The target is the ubiquitin Mut7-C domain-containing protein from Rhodospirillales, possibly a single domain of it.

Target sequence: MNLTVKLFASFAQYLPPEAKKQTMSVDVDEGVRVGQVLLQCGVPLDECRLVIINGITHTNPAFSLEMELFPGDTLAVLPKVH

Starting antibody Fv, with its heavy chain (HC) and light chain (LC) each numbered sequentially: VH: EVQLQESGPGLVKPSETLSLTCTVSGFSLSDHRVSWVRQPPGKGLEWLGVMLLLGVALYNSVFKSRLTISKDNSKNQVSLKLSSVTAADTAVYYCARIDKDDIGFDYWGQGTLVTVSS VL: DIVLTQSPDSLAVSLGERATINCRASESLSLNGLSFLHWFQQKPGQPPKLLIYRASNRESGIPDRFSGSGSRTDFTLTISSLQAEDVAVYYCHQDYDLPWTFGGGTKVEIK

Backbone model:
Amino acid sequence: MNLTVKLFASFAQYLPPEAKKQTMSVDVDEGVRVGQVLLQCGVPLDECRLVIINGITHTNPAFSLEMELFPGDTLAVLPKVH
Amino acid sequence: EVQLQESGPGLVKPSETLSLTCTVSGFSLSDHRVSWVRQPPGKGLEWLGVMLLLGVALYNSVFKSRLTISKDNSKNQVSLKLSSVTAADTAVYYCARIDKDDIGFDYWGQGTLVTVSS
Amino acid sequence: DIVLTQSPDSLAVSLGERATINCRASESLSLNGLSFLHWFQQKPGQPPKLLIYRASNRESGIPDRFSGSGSRTDFTLTISSLQAEDVAVYYCHQDYDLPWTFGGGTKVEIK
């Protein structure tokens, strides 16, 4: 299935060179969870602060990183500020 | 019946590594997250970290440089290692299950006292 | 880090009377109508026990004399009619943001 992934702030470093507007398209198996997609992108999970799925913000990483994604979902992720 | 049980050495020397195991029964580590929480004698509760379903741990930043949490789903075990311990690490150590709907720590182990002493 | 400040530190209440415990968070714990604040009871020599989840929901098997209320930064645990077995330390806990934190505890005693 195909997902739209947006990586903001310091996470933009994990985008491919061709990415525009901090966005990339990712092909994944059906039934994958947020954390699995982010690991595939090389994003460190312990640095996540906000997960946004289809415009809905989730602040609890223990819950949001394990949410299942569906075809055509948009996933946006923001890092912790140190 | 849901149960969690902490096990490991009750005495650890300063500068060494504290190592504990949480053995769970009545549920699968594929279905529930497990967290480690400690309580120094006579003091409050301190969250250490959580093991996620996907096998990655999230840590309290205070401990992150010294702390490793891991799990083995086939053995029903979640492990805690805390390196370079001092007397400040003397506490009762608990493992606790997070409800499937993330509503809090619904089951706790009995806890195990770990004393850091020369 | 989100600081949870409990008040009072200790509370003496006569049997059958109301006990009220407050928890104040240093930032809002509420998002999309949900509050990420939970209450635990801890008796001497025992692990903590979940009483109330998401501010106001009583955990299965918890007597209805326990209730929770509040939102955003201000939360309250109420024991409507204190029983002898309710002598314990009560903790609030937030899982809104990392690190997850606990309040300092409120000791409840029989007056």
């Amino acid at each position: 299935m195909n997902l739209t992934v947006k990586l903001f702030a310091s996470f933009a470093q994990y985008l491919p060179p061709e990415a525009k507007k901090q966005t990339m398209s990712v092909d994944v198996d059906e039934g994958v969870r947020v954390g699995q997609v982010l690991l595939q992108c090389g994003v460190p999970l312990d640095e996540c602060r906000l997960v946004i799925i289809n415009g809905i913000t989730h602040t609890n990483p223990a819950f949001s990183l394990e949410m299942e994604l569906f075809p055509g979902d948009t996933l946006a992720v923001l890092p912790k500020v140190h | 019946e849901v149960q969690l049980q902490e096990s490991g050495p009750g005495l650890v020397k300063p500068s060494e590594t504290l190592s504990l195991t949480c053995t769970v029964s009545g549920f699968s580590l594929s279905d529930h997250r497990v967290s480690w929480v400690r309580q120094p004698p006579g003091k409050g509760l301190e969250w250490l970290g959580v093991m996620l379903l996907l096998g990655v741990a999230l840590y309290n930043s205070v401990f992150k440089s010294r702390l490793t949490i891991s799990k083995d789903n086939s053995k029903n075990q979640v492990s805690l290692k805390l390196s370079s311990v001092t007397a400040a690490d003397t506490a009762v150590y608990y493992c606790a299950r997070i409800d499937k709907d993330d509503i809090g720590f619904d089951y706790w182990g009995q806890g195990t006292l770990v004393t850091v002493s020369s | 880090d989100i600081v949870l400040t409990q008040s009072p530190d200790s509370l003496a209440v006569s049997l059958g009377e109301r006990a009220t415990i407050n928890c104040r968070a240093s930032e809002s714990l509420s998002l999309n109508g949900l509050s990420f604040l939970h209450w635990f009871q801890q008796k001497p020599g025992q692990p903590p026990k979940l009483l109330i989840y998401r501010a106001s929901n009583r955990e299965s098997g918890i007597p209805d004399r326990f209730s929770g209320s509040g939102s955003r930064t201000d939360f309250t645990l109420t024991i409507s009619s204190l029983q002898a077995e309710d002598v314990a330390v009560y903790y609030c806990h937030q899982d809104y943001d990392l690190p997850w934190t606990f309040g300092g505890g409120t000791k409840v005693e029989i007056k």

All structures here are computed rather than measured, as is every verdict on whether a mutation helps, harms or preserves binding.

## Mutant 1: HC 52

What does alanine in place of HC Leu52 do?

It is predicted to weaken binding. This CDR-H2 leucine rests against Ala62 and Glu66 on a helical stretch of the target. The mutant cannot be placed reliably on the target, but a methyl group is probably too short to supply the same packing.

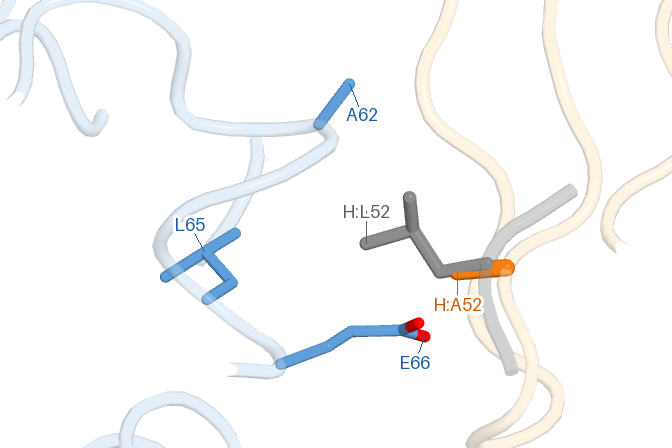
Alanine in place of HC Leu52 near target Ala62, Leu65 and Glu66, with the old side chain gray, the new one orange and target residues blue. The close-ups each come from a single predicted structure, whose polar contacts are dashed; only those that persist from model to model count as bonds in the text.

## Mutant 2: HC 52 and LC 98

How does the design fare with tyrosine in place of both HC Leu52 and LC Leu98?

It underperforms the running best in silico. HC Leu52 lies against target Ala62 and Glu66, and LC Leu98, in CDR-L3, against target Pro61. The larger rings may crowd the helix, though their contacts are uncertain and neither mutation can be blamed individually.

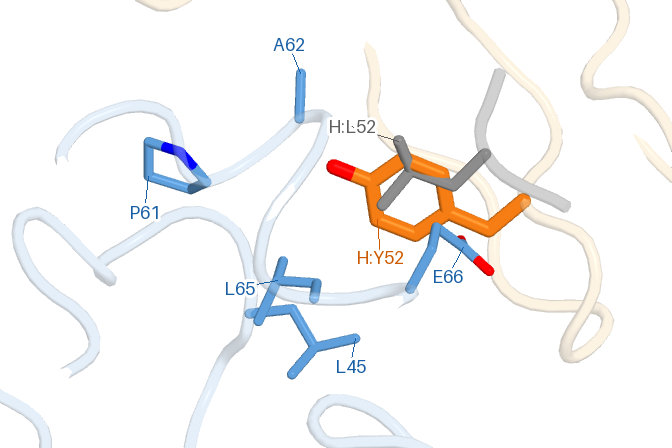
Tyrosine in place of HC Leu52, with target Leu45, Pro61, Ala62, Leu65 and Glu66.

## Mutant 3: HC 52

What follows from aspartate in place of HC Leu52?

The predicted effect is negative, and no dependable model of the complex emerges. Aspartate branches like leucine but is charged. It would bring a carboxylate close to target Glu66, so repulsion and lost nonpolar contact with target Ala62 are plausible causes.

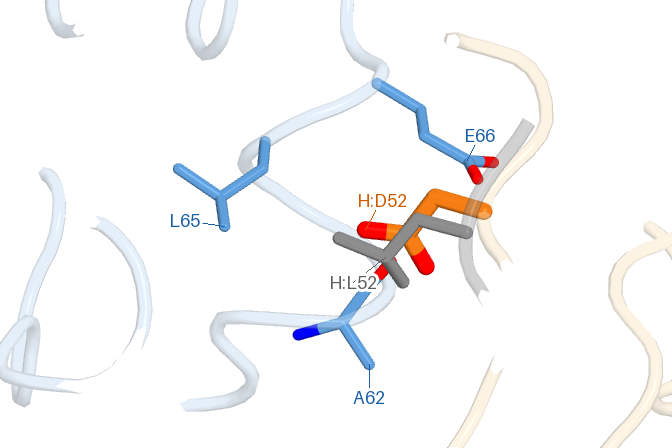
Aspartate in place of HC Leu52, beside target Ala62, Leu65 and Glu66.

## Mutant 4: HC 33

How does tyrosine in place of HC Arg33 affect the design?

The mutant is predicted to bind more weakly. From CDR-H1, arginine hydrogen-bonds to the backbone of target Ala62, leans on Phe63 and forms a salt bridge with Glu66. Where tyrosine would sit is unclear, but its neutral ring cannot replace that charge pair, which may explain the loss.

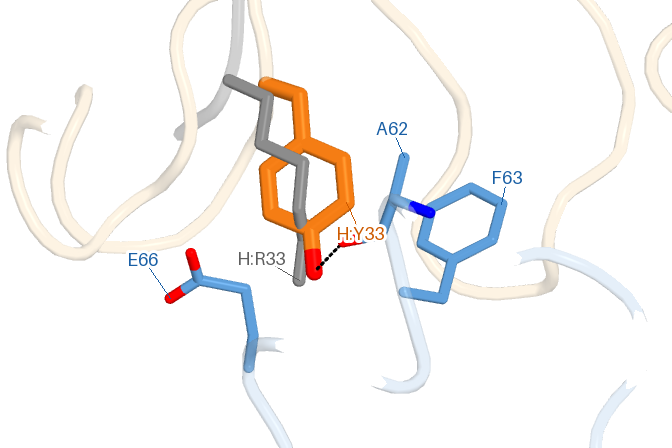
Tyrosine in place of HC Arg33, with target Ala62, Phe63 and Glu66.

## Mutant 5: HC 52 and LC 95

What happens with histidine in place of both HC Leu52 and LC Asp95?

Weaker binding is predicted, with no trustworthy arrangement of the partners. HC Leu52 offers nonpolar packing to target Ala62 and Glu66, while the backbone of LC Asp95, in CDR-L3, hydrogen-bonds to target Asn60. A polar ring might fit the first site poorly or shift the loop at the second.

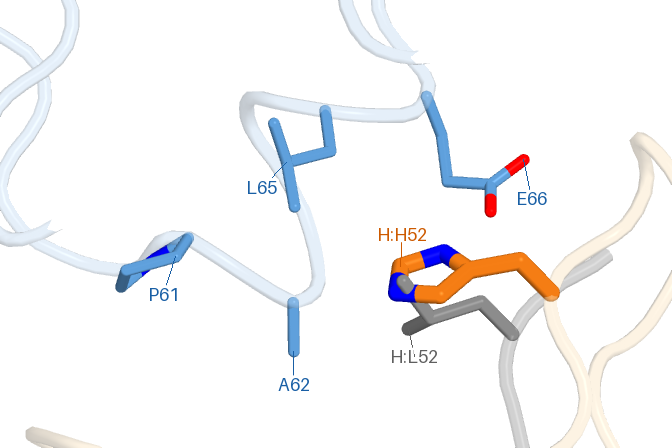
Histidine in place of HC Leu52, near target Pro61, Ala62, Leu65 and Glu66.

## Mutant 6: LC 96 and LC 97

What is the effect of leucine in place of LC Tyr96 together with glutamine in place of LC Asp97?

This mutant outperforms the starting design in silico and becomes the running best, so both CDR-L3 mutations carry forward. LC Leu96 gives up tyrosine's packing against target Thr59, keeps the backbone hydrogen bond to it, and adds a backbone-to-backbone bond with Asn60. LC Gln97 loses aspartate's salt bridge to target Arg49 and only grazes Thr59. A better main-chain fit to this target loop may outweigh those losses, but the credit belongs to the pair.

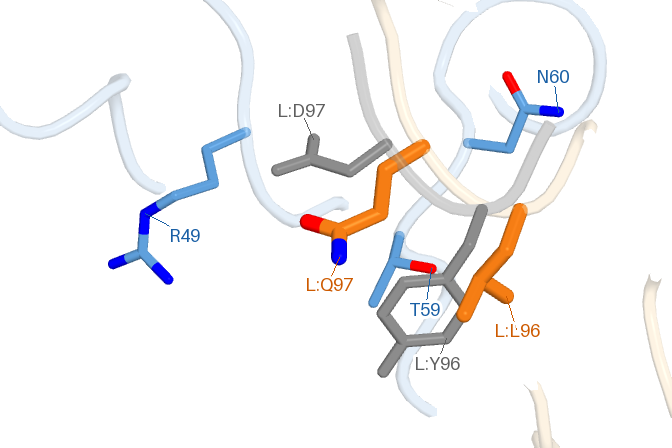
Leucine in place of LC Tyr96 and glutamine in place of LC Asp97, with target Arg49, Thr59 and Asn60.

## Mutant 7: HC 33 and HC 58

What comes of leucine in place of HC Arg33 plus phenylalanine in place of HC Leu58?

The predicted effect is strongly negative. In the running best, HC Arg33 bonds to target Ala62 and Glu66, and HC Leu58, in CDR-H2, nestles against target Asp46, Pro61, Ala62 and Leu65. Losing arginine's polar bonds could be costly, but the new contacts are unresolved and this mutant alone cannot separate the two effects.

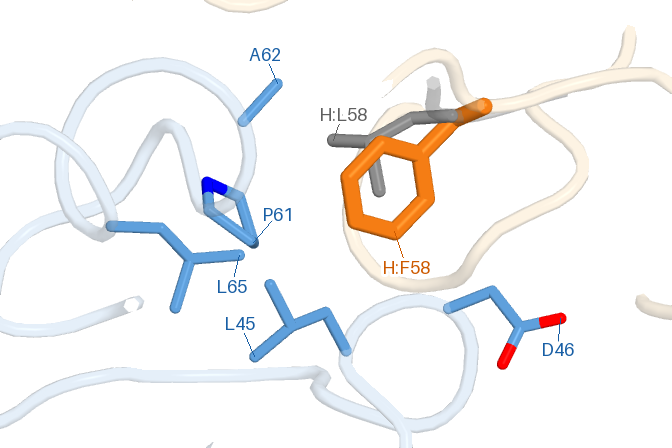
Phenylalanine in place of HC Leu58, among target Leu45, Asp46, Pro61, Ala62 and Leu65.

## Mutant 8: HC 58

How does tryptophan in place of HC Leu58 compare with the running best?

It underperforms by a wide margin in silico and finds no convincing position on the target. The patch that leucine covers, formed by target Asp46, Pro61, Ala62 and Leu65, may lack room for tryptophan's fused rings.

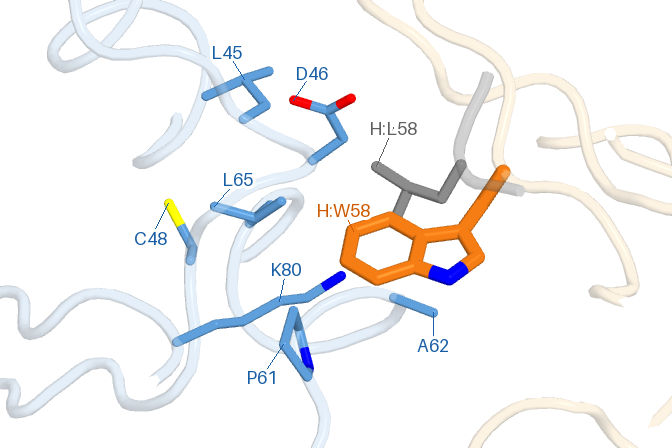
Tryptophan in place of HC Leu58, with target residues including Asp46, Pro61, Ala62 and Leu65.

## Mutant 9: HC 52

What does phenylalanine in place of HC Leu52 do?

It is predicted to weaken binding greatly. In the running best, leucine touches target Leu65 as well as Ala62 and Glu66. The ring's contacts cannot be assigned, but since it too is nonpolar, size and shape seem to matter here alongside hydrophobicity.

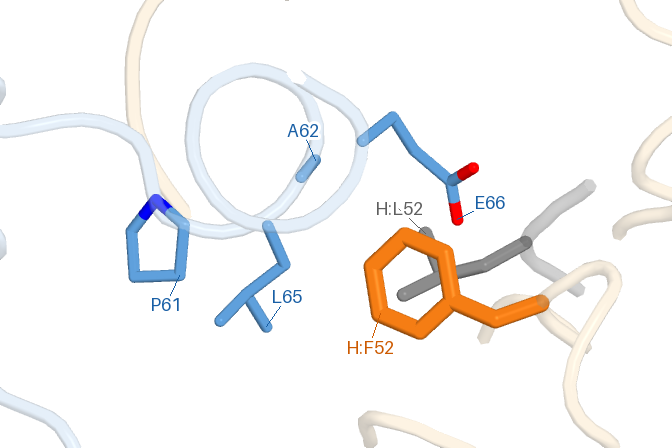
Phenylalanine in place of HC Leu52, beside target Pro61, Ala62, Leu65 and Glu66.

## Mutant 10: HC 52 and LC 31

What about lysine in place of HC Leu52, combined with tryptophan in place of LC Leu31?

Much weaker binding is expected, and the bound geometry is uncertain. Lysine puts a charge where leucine meets target Ala62, Leu65 and Glu66. Tryptophan adds bulk in CDR-L1, where leucine merely brushes target Thr57, His58 and Thr59. Either could be responsible, and any attraction between lysine and target Glu66 appears insufficient to compensate.

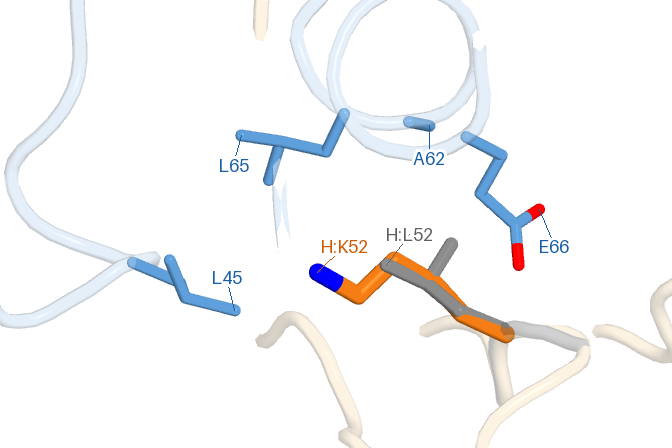
Lysine in place of HC Leu52, overlaid on the earlier design's pose, with target Leu45, Ala62, Leu65 and Glu66.

## Mutant 11: HC 54 and HC 55

How does the design respond to arginine in place of HC Leu54 and aspartate in place of HC Gly55?

It underperforms badly in silico, leaving no reliable complex to inspect. In CDR-H2, HC Leu54 contacts target Gly35 and Glu66 and bonds to the latter through its backbone, while HC Gly55 has no lasting contact. Arginine may spoil that packing, or replacing the flexible glycine may distort the loop.

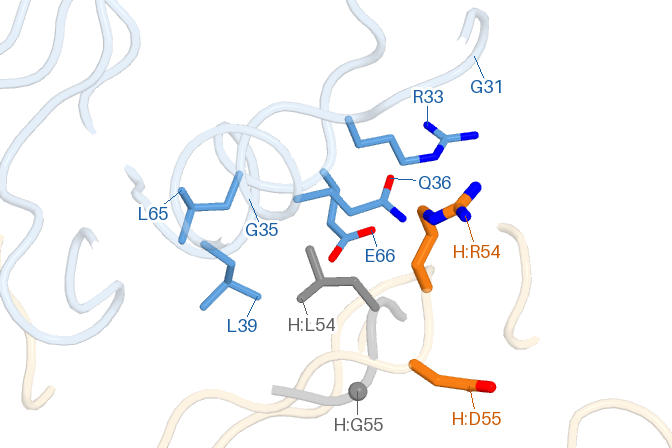
Arginine in place of HC Leu54 and aspartate in place of HC Gly55, near target Gly35, Gln36, Leu65 and Glu66.

## Mutant 12: LC 31

What results from histidine in place of LC Leu31?

Predicted binding is essentially unchanged, and the running best keeps its leucine. That residue skims target Thr57, His58 and Thr59, whereas histidine settles against the strand residue Thr57 and hydrogen-bonds to its backbone. The new bond may only repay the cost of pulling polar groups away from water.

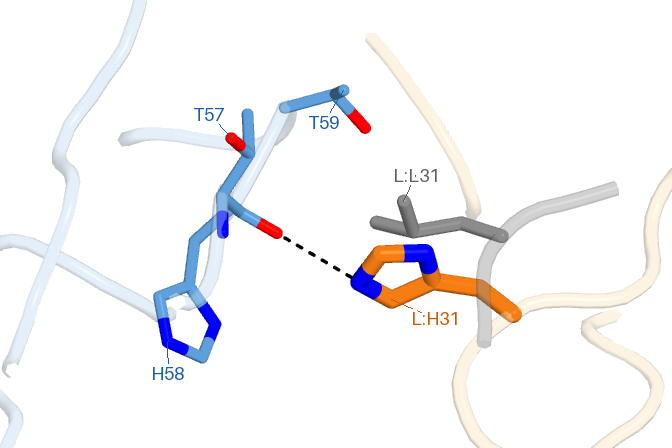
Histidine in place of LC Leu31, alongside target Thr57, His58 and Thr59.

## Mutant 13: HC 33

How does methionine in place of HC Arg33 fare?

Its predicted effect is negative. Methionine is long and flexible, but its side chain can reproduce neither the hydrogen bond to target Ala62 nor the salt bridge to Glu66. Although its placement is in doubt, the result suggests that reach alone is not enough.

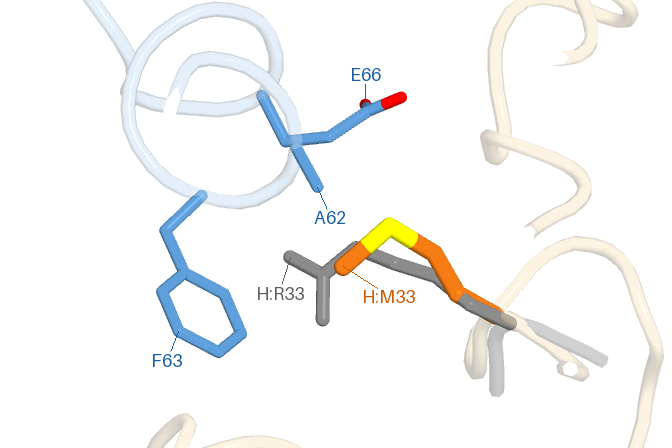
Methionine in place of HC Arg33, near target Ala62, Phe63 and Glu66.

## Mutant 14: HC 33 and LC 100

What happens with asparagine in place of HC Arg33 and tyrosine in place of LC Trp100?

The pair is predicted to weaken binding and yields no clear binding mode. Asparagine is shorter than arginine and has no charge to pair with target Glu66. LC Trp100, in CDR-L3, hydrogen-bonds to target Asn60 and covers Asn60, Ala62 and Phe63, which a smaller ring may do less well. Either mutation could contribute.

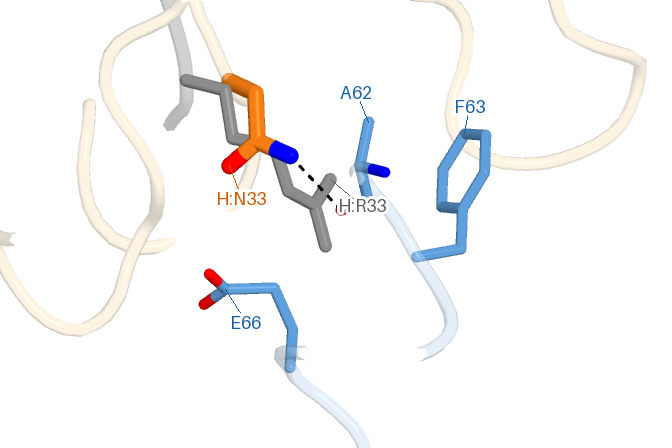
Asparagine in place of HC Arg33, with target Ala62, Phe63 and Glu66.

## Mutant 15: HC 54

What is the effect of valine in place of HC Leu54?

The mutant is predicted to bind far more weakly. Valine is shorter and branches next to the main chain, so it may fall short of target Gly35 or disturb the backbone hydrogen bond to Glu66. Without a dependable structure, both ideas remain tentative.

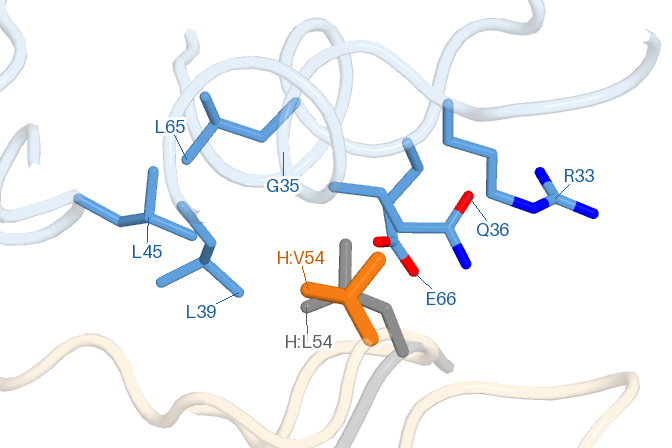
Valine in place of HC Leu54, with target residues including Gly35, Gln36, Leu65 and Glu66.

## Mutant 16: HC 58

What does phenylalanine in place of HC Leu58 do on its own?

It is predicted to strengthen binding and joins the running best. The ring meets the same target residues as leucine: Asp46, Pro61, Ala62 and Leu65. Elsewhere, HC Leu54 gains contact with target Leu65, HC Lys64 in the framework loses its salt bridges to target Asp46 and Glu47, and LC Trp100 loses its hydrogen bond to target Asn60.

Phenylalanine plausibly fills this patch better than leucine while avoiding tryptophan's bulk. The setback in mutant 7 therefore probably stems from replacing HC Arg33.

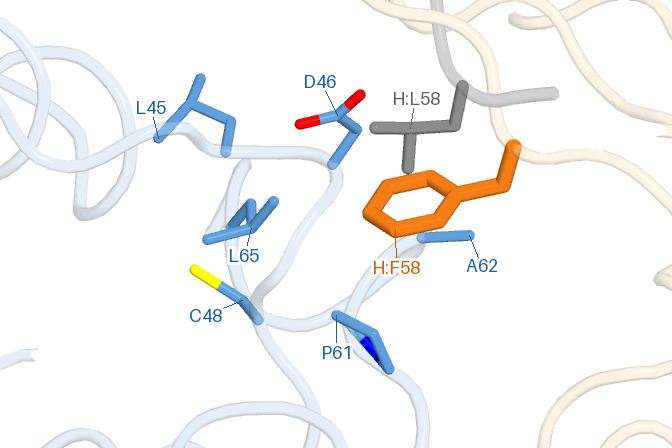
Phenylalanine in place of HC Leu58, among target Leu45, Asp46, Cys48, Pro61, Ala62 and Leu65.

## Mutant 17: HC 103

What follows from arginine in place of HC Ile103?

This mutant is predicted to bind more tightly and takes over as the running best. Neither residue at this CDR-H3 position keeps a consistent contact with the target, so the contacts do not explain the gain.

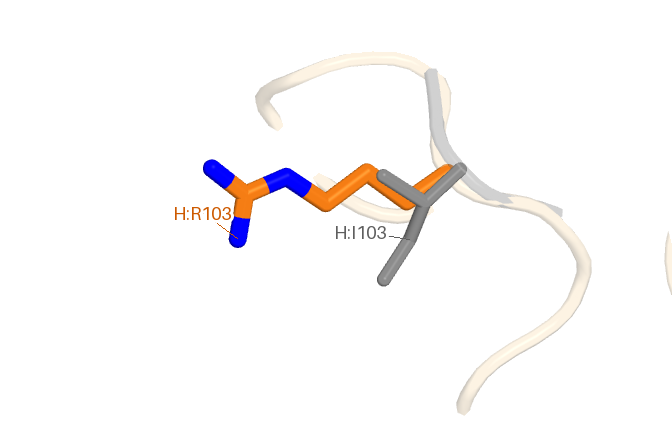
Arginine in place of HC Ile103, with no target residue near enough to draw.

## Mutant 18: HC 33

How does tyrosine in place of HC Arg33 fare in the current running best?

It underperforms severely in silico and cannot be positioned with confidence. Arginine still bonds to the backbone of target Ala62, lies against Phe63 and Glu66, and pairs with the charge of Glu66. The gains elsewhere apparently do not make these interactions dispensable.

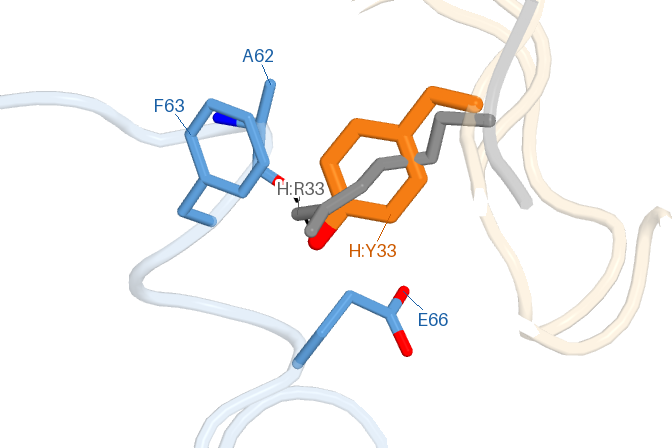
Tyrosine in place of HC Arg33, beside target Ala62, Phe63 and Glu66.

## The overall best

Mutant 17 is the overall best. It carries leucine in place of LC Tyr96, glutamine in place of LC Asp97, phenylalanine in place of HC Leu58 and arginine in place of HC Ile103. It far outperforms the starting design in silico, and its interface is modelled with moderate confidence.

Final sequence: VH: EVQLQESGPGLVKPSETLSLTCTVSGFSLSDHRVSWVRQPPGKGLEWLGVMLLLGVAFYNSVFKSRLTISKDNSKNQVSLKLSSVTAADTAVYYCARIDKDDRGFDYWGQGTLVTVSS VL: DIVLTQSPDSLAVSLGERATINCRASESLSLNGLSFLHWFQQKPGQPPKLLIYRASNRESGIPDRFSGSGSRTDFTLTISSLQAEDVAVYYCHQDLQLPWTFGGGTKVEIK

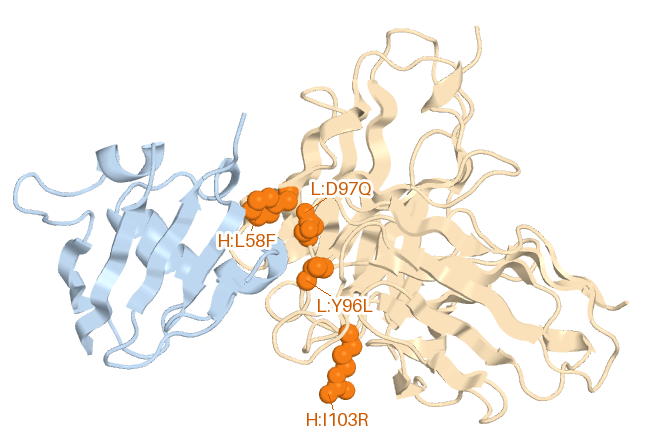
The whole final complex, with the target pale blue, the binder pale orange and side chains that differ from the start as orange spheres.

## What this target wants

The predictions favor a binder centered on the target's helical surface from Pro61 to Glu66. They call for arginine at HC 33, bonding to target Ala62 and Glu66, and for well-fitted nonpolar side chains nearby: leucine at HC 52 and HC 54, and phenylalanine at HC 58.

Along the target's Thr59 and Asn60 loop, they favor backbone hydrogen bonds from CDR-L3, with LC Leu96 and Gln97 supported as a pair. LC Leu98 and Trp100 add packing, though neither is tested alone. HC Arg103 is favored without a steady contact, and LC 31 accepts leucine or histidine.

The predictions argue against removing the charge at HC 33, putting a tiny, acidic or aromatic residue at HC 52, shortening HC 54 to valine, or enlarging HC 58 to tryptophan. Salt bridges to target Asp46, Glu47 and Arg49 appear expendable, while the one to Glu66 appears worth keeping.